# Reading an antibody interface with NrdH-redoxin

The starting design is an antibody Fv modelled against NrdH-redoxin from Actinomycetes.

Target sequence: MTVRVRLLTRSGCHLCDDAAEVLARVCGELGERWDSVDVDGDPELRAEYGDQVPVVLLDGREHDSFRVDEARLRADLAR

Starting design: VH: EVQLVESGGGLVQPGRSLRLSCTASGFTFRRYIMSWVRQAPGKGLEWVAEISTKLFGYHTEYAESVKGRFTISRDDSKSIVYLQMNSLRTEDTALYYCTRELPPSSSNSSGGTRGLDVWGKGTTVTVSS VL: DIQMTQSPSSVSASVGDRVTITCRASQSIRSELNWYQQKPGKAPKLLIYAASNLQSGVPSRFSGSGSGTDFTLTISSLQPEDFASYFCQQGYSNPLTFGGGTKVEME

Structure prediction before any mutation:
């Protein structure tokens, strides 16, 4: 029902593509819903997170930036 | 200086409503999850409600004891958190603190700890016949 | 809900004493435990986050340890300003819950 994992991204961001690939695999395996948000679509998000993408958010909180720690993500999703 | 200042407390009869305000200063308010915590006279601390950031659609969560009666909200342009308290009961009598949640660290040993690193001085709500 | 059981409820101690306060969670909270100090008439102050990390501006005589369900706050050499109440709080899941508190008072 509720999306548990959200990825902040930008167009042309290679690290964002890498993070999305990890999220798609892990969330798919665990049956968790996730989505992505392009920070350039919102001036406030661009100002606050534009230099930090990719940012992984889990259950309403920032979880990782730049790279996804897959083992930690799996452990925290199991909560 | 980081500061949270609560206001709006008072003496009210059971069944009435009250709205608390918390004015924040000294930090980038819109980036923080904000909460209310209460402490009944001579008692421990009870988490009441939290509100997320615009990024999460201002998602709210409530303690079961207040769910359906209390509403937390925020105005990022004014740096204010509100707590609308309806259908007040005598057990809602407490000192109400506005709190800021410590943001997650990027270290290996910490995810989000959800520590409350800034507290206001509180505003007193007394519900009595 | 995760219950936090704190002990002792009070302790009488003298300046210079080592004081140890324990907190037990009703289920594993990993290391997501925070400690607060509260003096009479004042708001709580965060001392320790994530079980063992000292908050900025907190004296090094305070330390925290533990993981899973059992946690400890230690004051290595009690100072006059440390007579206060201490609370633990789990940050693992909603609702956030606090221990019942430990009052550290002058002997």
């Amino acid at each position: 029902m509720t999306v548990r994992v959200r990825l902040l991204t930008r167009s042309g961001c290679h690290l964002c593509d890498d993070a999305a690939e990890v999220l798609a695999r892990v969330c798919g395996e665990l049956g968790e819903r996730w989505d992505s948000v392009d920070v350039d679509g919102d001036p406030e998000l661009r100002a606050e997170y534009g230099d930090q993408v990719p940012v992984v958010l889990l259950d309403g909180r920032e979880h990782d930036s730049f790279r996804v720690d897959e083992a930690r993500l799996r452990a925290d999703l199991a909560r | 200086e980081v500061q949270l200042v609560e206001s709006g407390g008072g003496l009210v009869q059971p069944g009435r409503s009250l709205r608390l305000s918390c004015t924040a200063s000294g930090f980038t308010f819109r980036r923080y999850i904000m909460s209310w915590v209460r402490q009944a006279p001579g008692k421990g601390l009870e988490w009441v409600a939290e509100i997320s950031t615009k990024l999460f659609g201002y998602h709210t969560e409530y303690a079961e004891s207040v769910k359906g009666r209390f509403t937390i909200s925020r105005d990022d342009s004014k740096s204010i958190v509100y707590l609308q308290m309806n259908s007040l009961r005598t057990e809602d009598t407490a000192l109400y603190y506005c709190t800021r949640e410590l943001p997650p660290s990027s270290s290996n040993s910490s995810g989000g700890t959800r520590g409350l690193d800034v507290w206001g001085k509180g505003t007193t709500v007394t519900v009595s016949s | 809900d995760i219950q936090m059981t704190q002990s002792p409820s009070s302790v009488s101690a003298s300046v210079g004493d080592r004081v140890t306060i324990t907190c037990r969670a009703s289920q594993s909270i990993r290391s997501e435990l925070n400690w607060y100090q509260q003096k009479p008439g004042k708001a709580p102050k965060l001392l320790i986050y994530a079980a063992s990390n000292l908050q900025s501006g907190v004296p090094s005589r305070f330390s925290g340890s533990g993981s899973g369900t059992d946690f400890t706050l230690t004051i290595s050499s009690l100072q006059p300003e440390d007579f206060a109440s201490y609370f633990c709080q789990q940050g693992y899941s909603n609702p956030l819950t606090f221990g019942g508190g430990t009052k550290v008072e002058m002997e």

Every structure and binding change here comes from computation, not measurement. Residues are numbered sequentially along each chain.

The heavy chain meets an acidic target helix: its Lys54 pairs with target Glu44 and its Arg30 with target Glu48, while its Leu55 and Phe56 make nonpolar contacts nearby. Heavy-chain Glu50 and Glu101 form salt bridges with target Arg61. Light-chain Arg30 pairs with target Asp76, and light-chain Glu32 and Tyr92 engage target Arg79.

Each candidate is built from and compared with the reference, the best design so far.

## 1. Heavy-chain Leu55 to Trp and Glu101 to Asp, light-chain Arg30 to Leu

Heavy-chain Leu55 makes a backbone hydrogen bond to target Arg6 and rests against target Leu8, Leu45, Tyr49 and Leu57. Heavy-chain Glu101 pairs with target Arg61, and light-chain Arg30 with target Asp76.

Swapped into the reference, these changes leave predicted binding about the same and are not kept. The pose shifts, and Trp55 loses target Leu8 and Leu57. The replaced residues' salt bridges disappear, as does that of heavy-chain Glu50. A new one between heavy-chain Arg31 and target Glu62 may compensate.

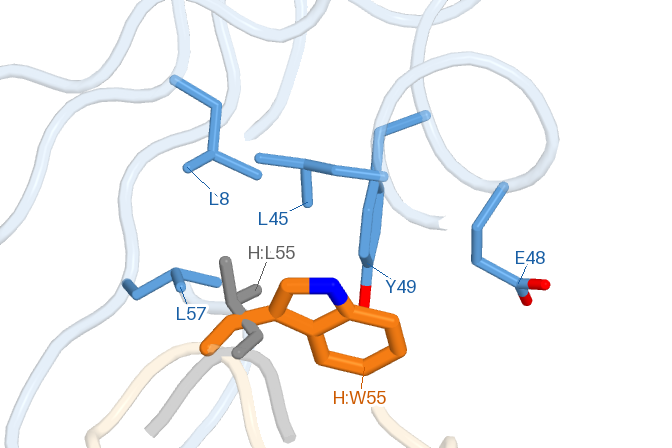
Heavy-chain Leu55 (gray) to Trp (orange), with target Leu8, Leu45, Tyr49 and Leu57 in blue. In every panel, a dashed line is a polar contact in that particular model; the text follows the consensus of the predictions, so the two can differ.

## 2. Heavy-chain Glu50 to Arg and Phe56 to Asn

Glu50 pairs with target Arg61, and Phe56 lies against target Leu57 and Gly60.

With these changes, predicted binding comes out weaker than for the reference. No reliable pose emerges. Repulsion between the new arginine and target Arg61 is plausible, though neither change is isolated.

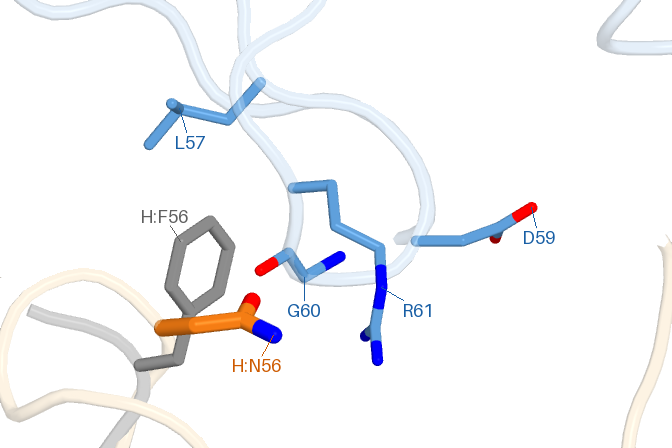
Heavy-chain Phe56 to Asn, laid onto the reference pose near target Leu57, Gly60 and Arg61.

## 3. Heavy-chain Glu50 to Leu and Phe56 to Asp

The same contacts, with target Arg61, Leu57 and Gly60, are in play.

This mutant is expected to bind less avidly than the reference. Its placement is uncertain, but leucine cannot form the salt bridge, and aspartate may sit poorly beside nonpolar target Leu57.

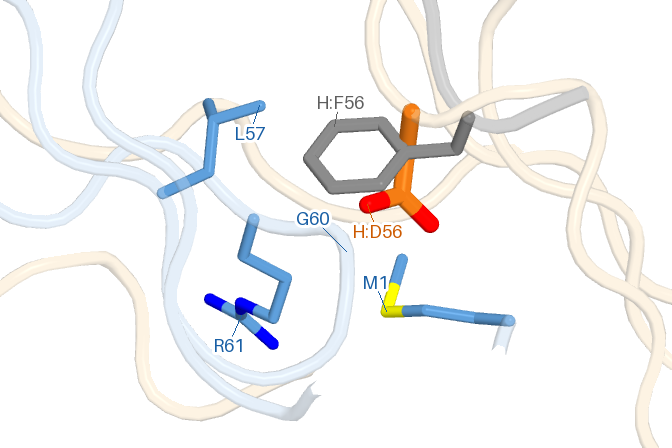
Heavy-chain Phe56 to Asp, with target Leu57, Gly60 and Arg61.

## 4. Heavy-chain Lys54 to Arg and Phe56 to Asn

Lys54 pairs with target Glu44, while Phe56 touches target Leu57 and Gly60.

Against the target, this variant is predicted to perform better, and it becomes the reference. In a shifted pose, Arg54 bridges target Asp42 and Glu44. Asn56 keeps the packing and adds a hydrogen bond to the backbone of target Gly60. Either gain may outweigh the lost salt bridge between heavy-chain Arg30 and target Glu48.

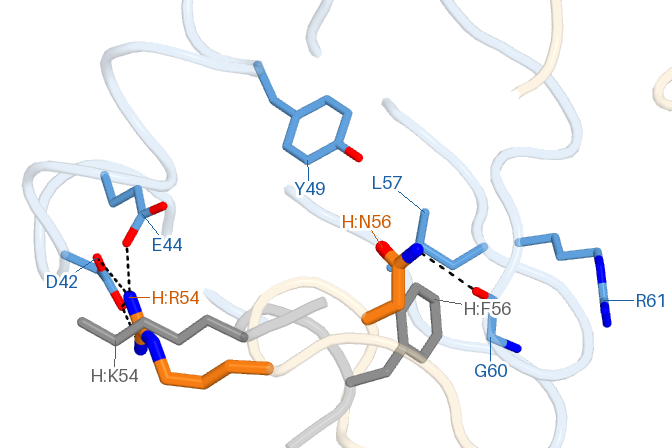
Heavy-chain Lys54 to Arg and Phe56 to Asn, with target Asp42, Glu44, Leu57 and Gly60.

## 5. Heavy-chain Thr53 to Ser, Arg54 to Lys and Asn56 to Phe

Thr53 has no stable contact, Arg54 bridges target Asp42 and Glu44, and Asn56 meets target Leu57 and Gly60.

Per the model, the combination probably impairs recognition. The pose moves, and neither Ser53 nor Lys54 holds the target. Phe56 touches target Leu57, Gly60 and Arg61 without the hydrogen bond. The lost polar contacts may explain the decline.

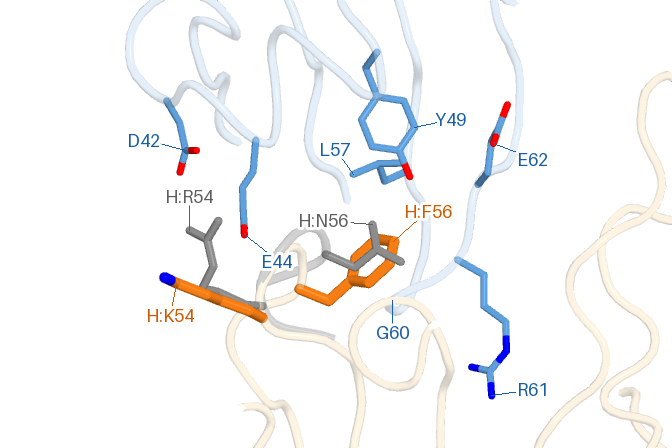
Heavy-chain Arg54 to Lys and Asn56 to Phe, with target Asp42, Glu44, Leu57 and Gly60.

## 6. Heavy-chain Arg54 to Lys

Here only the residue bridging target Asp42 and Glu44 changes.

Swapped into the reference, lysine impairs predicted binding. It keeps target Glu44 but loses Asp42, and neighbouring contacts rearrange. Since the charge is unchanged, arginine's advantage probably lies in its broad guanidinium group, which can span adjacent carboxylates.

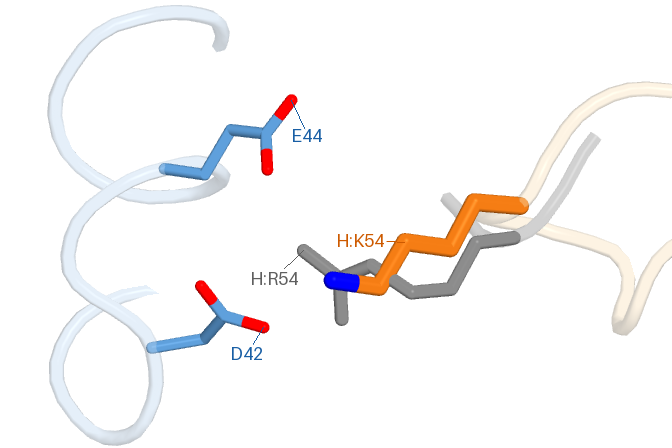
Heavy-chain Arg54 to Lys, with target Asp42 and Glu44.

## 7. Heavy-chain Arg114 to Tyr, light-chain Tyr92 to Glu

Heavy-chain Arg114 lies against target Arg61 despite their like charges. Light-chain Tyr92 rests on target Arg79 and makes a backbone hydrogen bond to it.

With these changes, computed binding comes out far weaker than for the reference. There is no dependable pose to inspect. Lost packing at either site could be responsible, even though the new charges look complementary on paper.

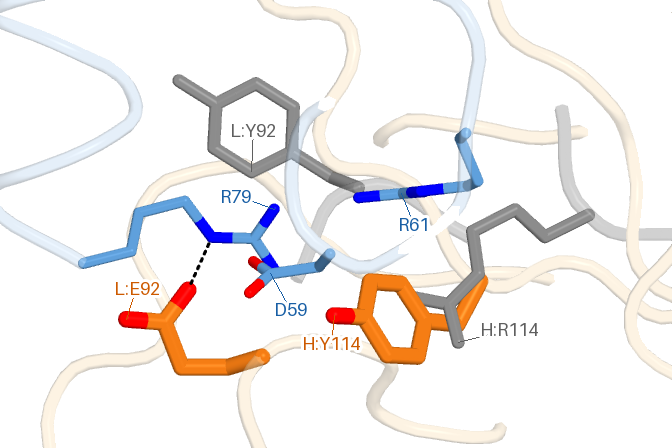
Heavy-chain Arg114 to Tyr and light-chain Tyr92 to Glu, with target Asp59, Arg61 and Arg79.

## 8. Heavy-chain Asn56 to Phe, light-chain Arg30 to Tyr

Heavy-chain Asn56 touches target Leu57 and hydrogen-bonds to target Gly60. Light-chain Arg30 pairs with target Asp76, close to target Arg79.

This mutant should, by prediction, bind less avidly than the reference. Its pose is unresolved, but the aromatic replacements presumably sacrifice the hydrogen bond and the salt bridge.

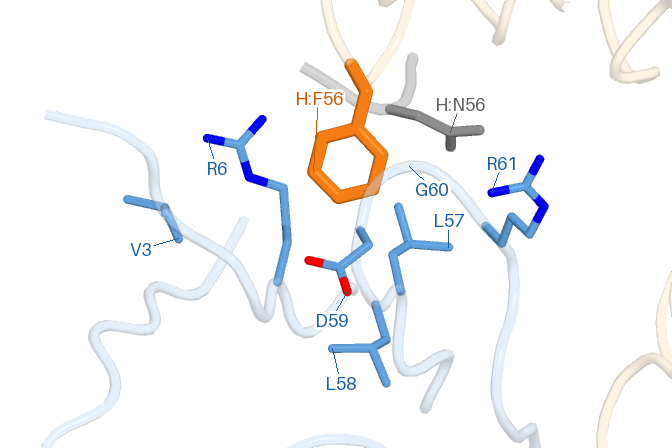
Heavy-chain Asn56 to Phe, with target Leu57, Asp59 and Gly60.

## 9. Heavy-chain Gly57 to Asn

Gly57 only grazes target Arg6.

Against the target, this variant is modelled to perform better and becomes the reference. Asn57 also just brushes target Arg6, so its own contacts do not explain the gain. The pose shifts: heavy-chain Arg30 and Arg31 settle against target Glu44 and Glu48, while heavy-chain Leu55 leaves those residues and regains its backbone hydrogen bond to target Arg6. Replacing flexible glycine may favor a different loop shape.

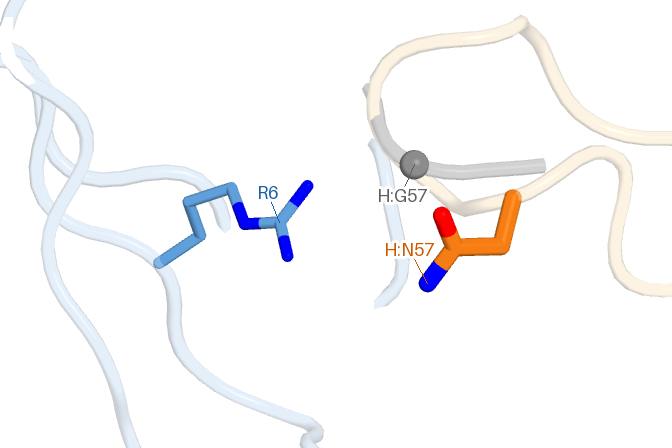
Heavy-chain Gly57 to Asn, with target Arg6.

## 10. Heavy-chain Arg30 to Lys and Arg114 to His

Heavy-chain Arg30 now pairs with target Glu44, and Arg114 still lies against target Arg61.

Per the model, these changes probably impair recognition severely. No trustworthy pose results. Candidate 7 also replaces Arg114, which suggests that its packing matters, but neither candidate isolates it.

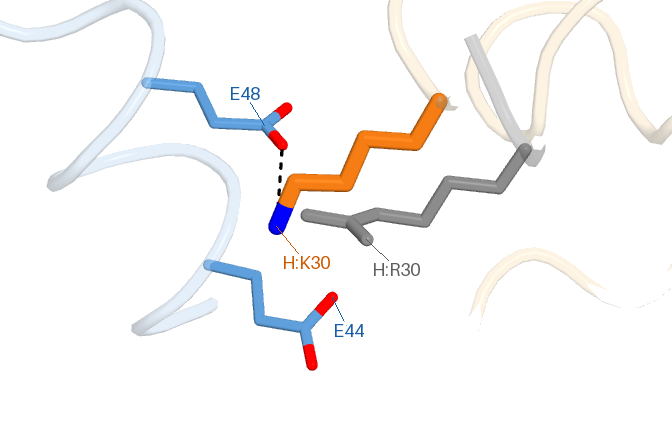
Heavy-chain Arg30 to Lys, with target Glu44 and Glu48.

## 11. Heavy-chain Asn56 to Phe

In the current reference, Asn56 simply rests against target Gly60.

Swapped in alone, phenylalanine impairs predicted binding. Yet its ring reaches target Arg4, Arg6, Leu57, Asp59 and Gly60. Broader contact need not be favorable: the ring may cover charged groups without replacing their interactions with water.

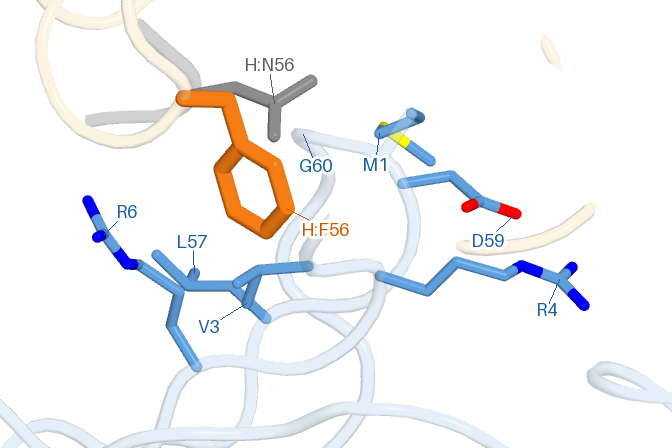
Heavy-chain Asn56 to Phe, with target Arg4, Arg6, Leu57, Asp59 and Gly60.

## 12. Heavy-chain Leu55 to Phe, Pro104 to Asn and Ser109 to Leu

Leu55 sits among target Leu8, Leu45, Tyr49 and Leu57. Pro104 touches target Glu62, and Ser109 skims target Arg72.

With these changes, predicted binding comes out stronger, and all are carried into the reference. Phe55 keeps the backbone bond to target Arg6 and lies along the target helix at Glu44, Leu45, Glu48 and Tyr49. Asn104 hydrogen-bonds to the backbone of target Glu62, while Leu109 makes no lasting contact. The altered packing or the new bond could contribute.

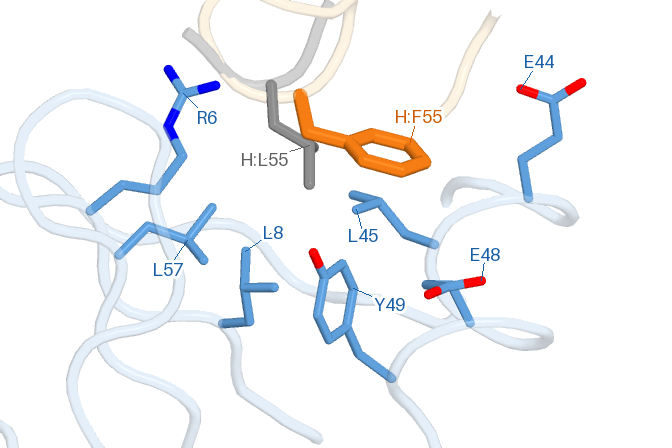
Heavy-chain Leu55 to Phe, with target Arg6, Glu44, Leu45, Glu48 and Tyr49.

## 13. Heavy-chain Phe55 to Leu

Phe55 covers the target helix from Glu44 to Tyr49.

The leucine mutant is expected to bind about as well as the reference, which keeps Phe55. Leucine trades target Glu44 and Glu48 for Leu8 and Leu57, apparently an even exchange. The previous gain may therefore owe more to heavy-chain positions 104 and 109, whose effects remain unseparated.

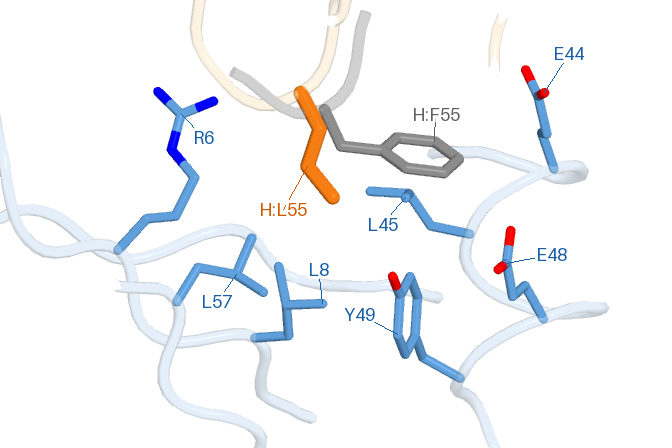
Heavy-chain Phe55 to Leu, with target Leu8, Leu45, Tyr49 and Leu57.

## 14. Heavy-chain Glu50 to Thr and Phe55 to Trp, light-chain Tyr92 to Arg

Heavy-chain Glu50 pairs with target Arg61, heavy-chain Phe55 covers the helix, and light-chain Tyr92 holds target Arg79.

Against the target, this variant is predicted to perform far worse than the reference, and it cannot be placed reliably. Tryptophan appears tolerated in candidate 1, so the likelier causes are a lost salt bridge and added positive charge beside target Arg79.

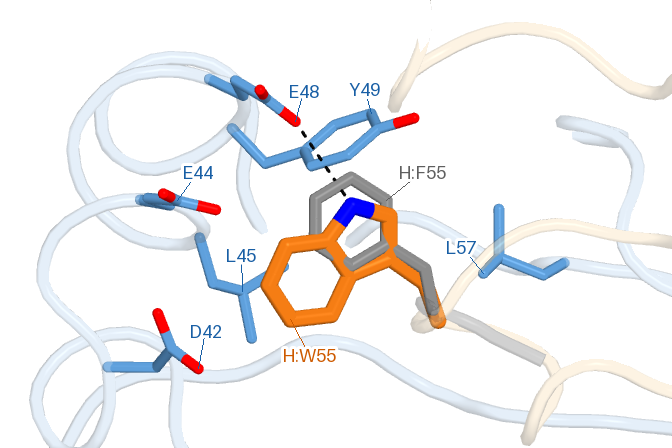
Heavy-chain Phe55 to Trp, with target Glu44, Leu45, Glu48 and Tyr49.

## 15. Heavy-chain Arg54 to Asn

Arg54 bridges target Asp42 and Glu44 and also leans on the latter.

Per the model, this change probably impairs recognition greatly. Asn54 makes only glancing contact with target Arg6, and heavy-chain Phe55 loses target Glu48. Asparagine seems to lack both the charge and the reach for this acidic patch.

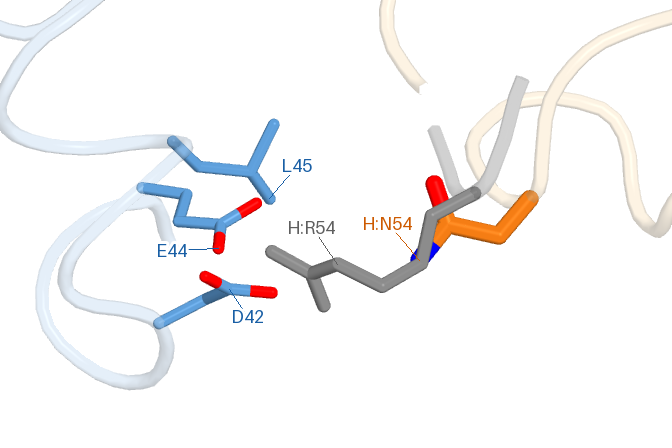
Heavy-chain Arg54 to Asn, with target Asp42, Glu44 and Leu45.

## 16. Heavy-chain Arg31 to Asn

Arg31 lies against target Glu48 and forms a salt bridge with it.

Swapped into the reference, asparagine weakens computed binding. It hydrogen-bonds to target Glu48, which no longer touches heavy-chain Phe55. A neutral hydrogen bond probably replaces the charge pair only in part.

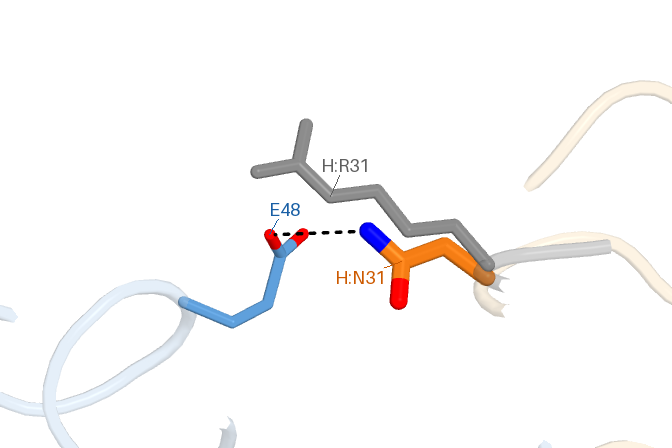
Heavy-chain Arg31 to Asn, with target Glu48.

## The resulting design and what the target wants

Candidate 12 ranks best overall: VH: EVQLVESGGGLVQPGRSLRLSCTASGFTFRRYIMSWVRQAPGKGLEWVAEISTRFNNYHTEYAESVKGRFTISRDDSKSIVYLQMNSLRTEDTALYYCTRELPNSSSNLSGGTRGLDVWGKGTTVTVSS VL: DIQMTQSPSSVSASVGDRVTITCRASQSIRSELNWYQQKPGKAPKLLIYAASNLQSGVPSRFSGSGSGTDFTLTISSLQPEDFASYFCQQGYSNPLTFGGGTKVEME

It carries heavy-chain Lys54 to Arg, Leu55 to Phe, Phe56 to Asn, Gly57 to Asn, Pro104 to Asn and Ser109 to Leu. Its predicted binding is far better than the starting design's, with moderate confidence in the modelled interface.

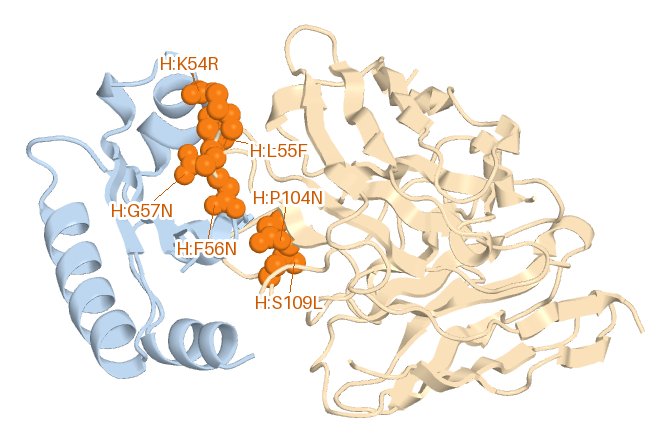
The final complex, with the target pale blue, the binder pale orange and side chains that differ from the start as orange spheres.

The predictions favor long, positive side chains facing target Asp42, Glu44 and Glu48. Arginine is preferred at heavy-chain 54, where lysine is worse and asparagine far worse, and it also beats asparagine at heavy-chain 31. Heavy-chain 55 suits a hydrophobic residue against target Leu45 and Tyr49, with leucine and phenylalanine about equal. Asparagine is favored over phenylalanine at heavy-chain 56 and over glycine at 57.

Combined changes give less certain guidance. They favor keeping acidic heavy-chain Glu50 and the packing of heavy-chain Arg114 at target Arg61, polar heavy-chain Asn104 at target Glu62, and aromatic light-chain Tyr92 at target Arg79. The predictions disfavor candidates that remove the acid at heavy-chain 50, put either charge at light-chain 92, or replace heavy-chain Arg114, however awkward its like-charge contact looks.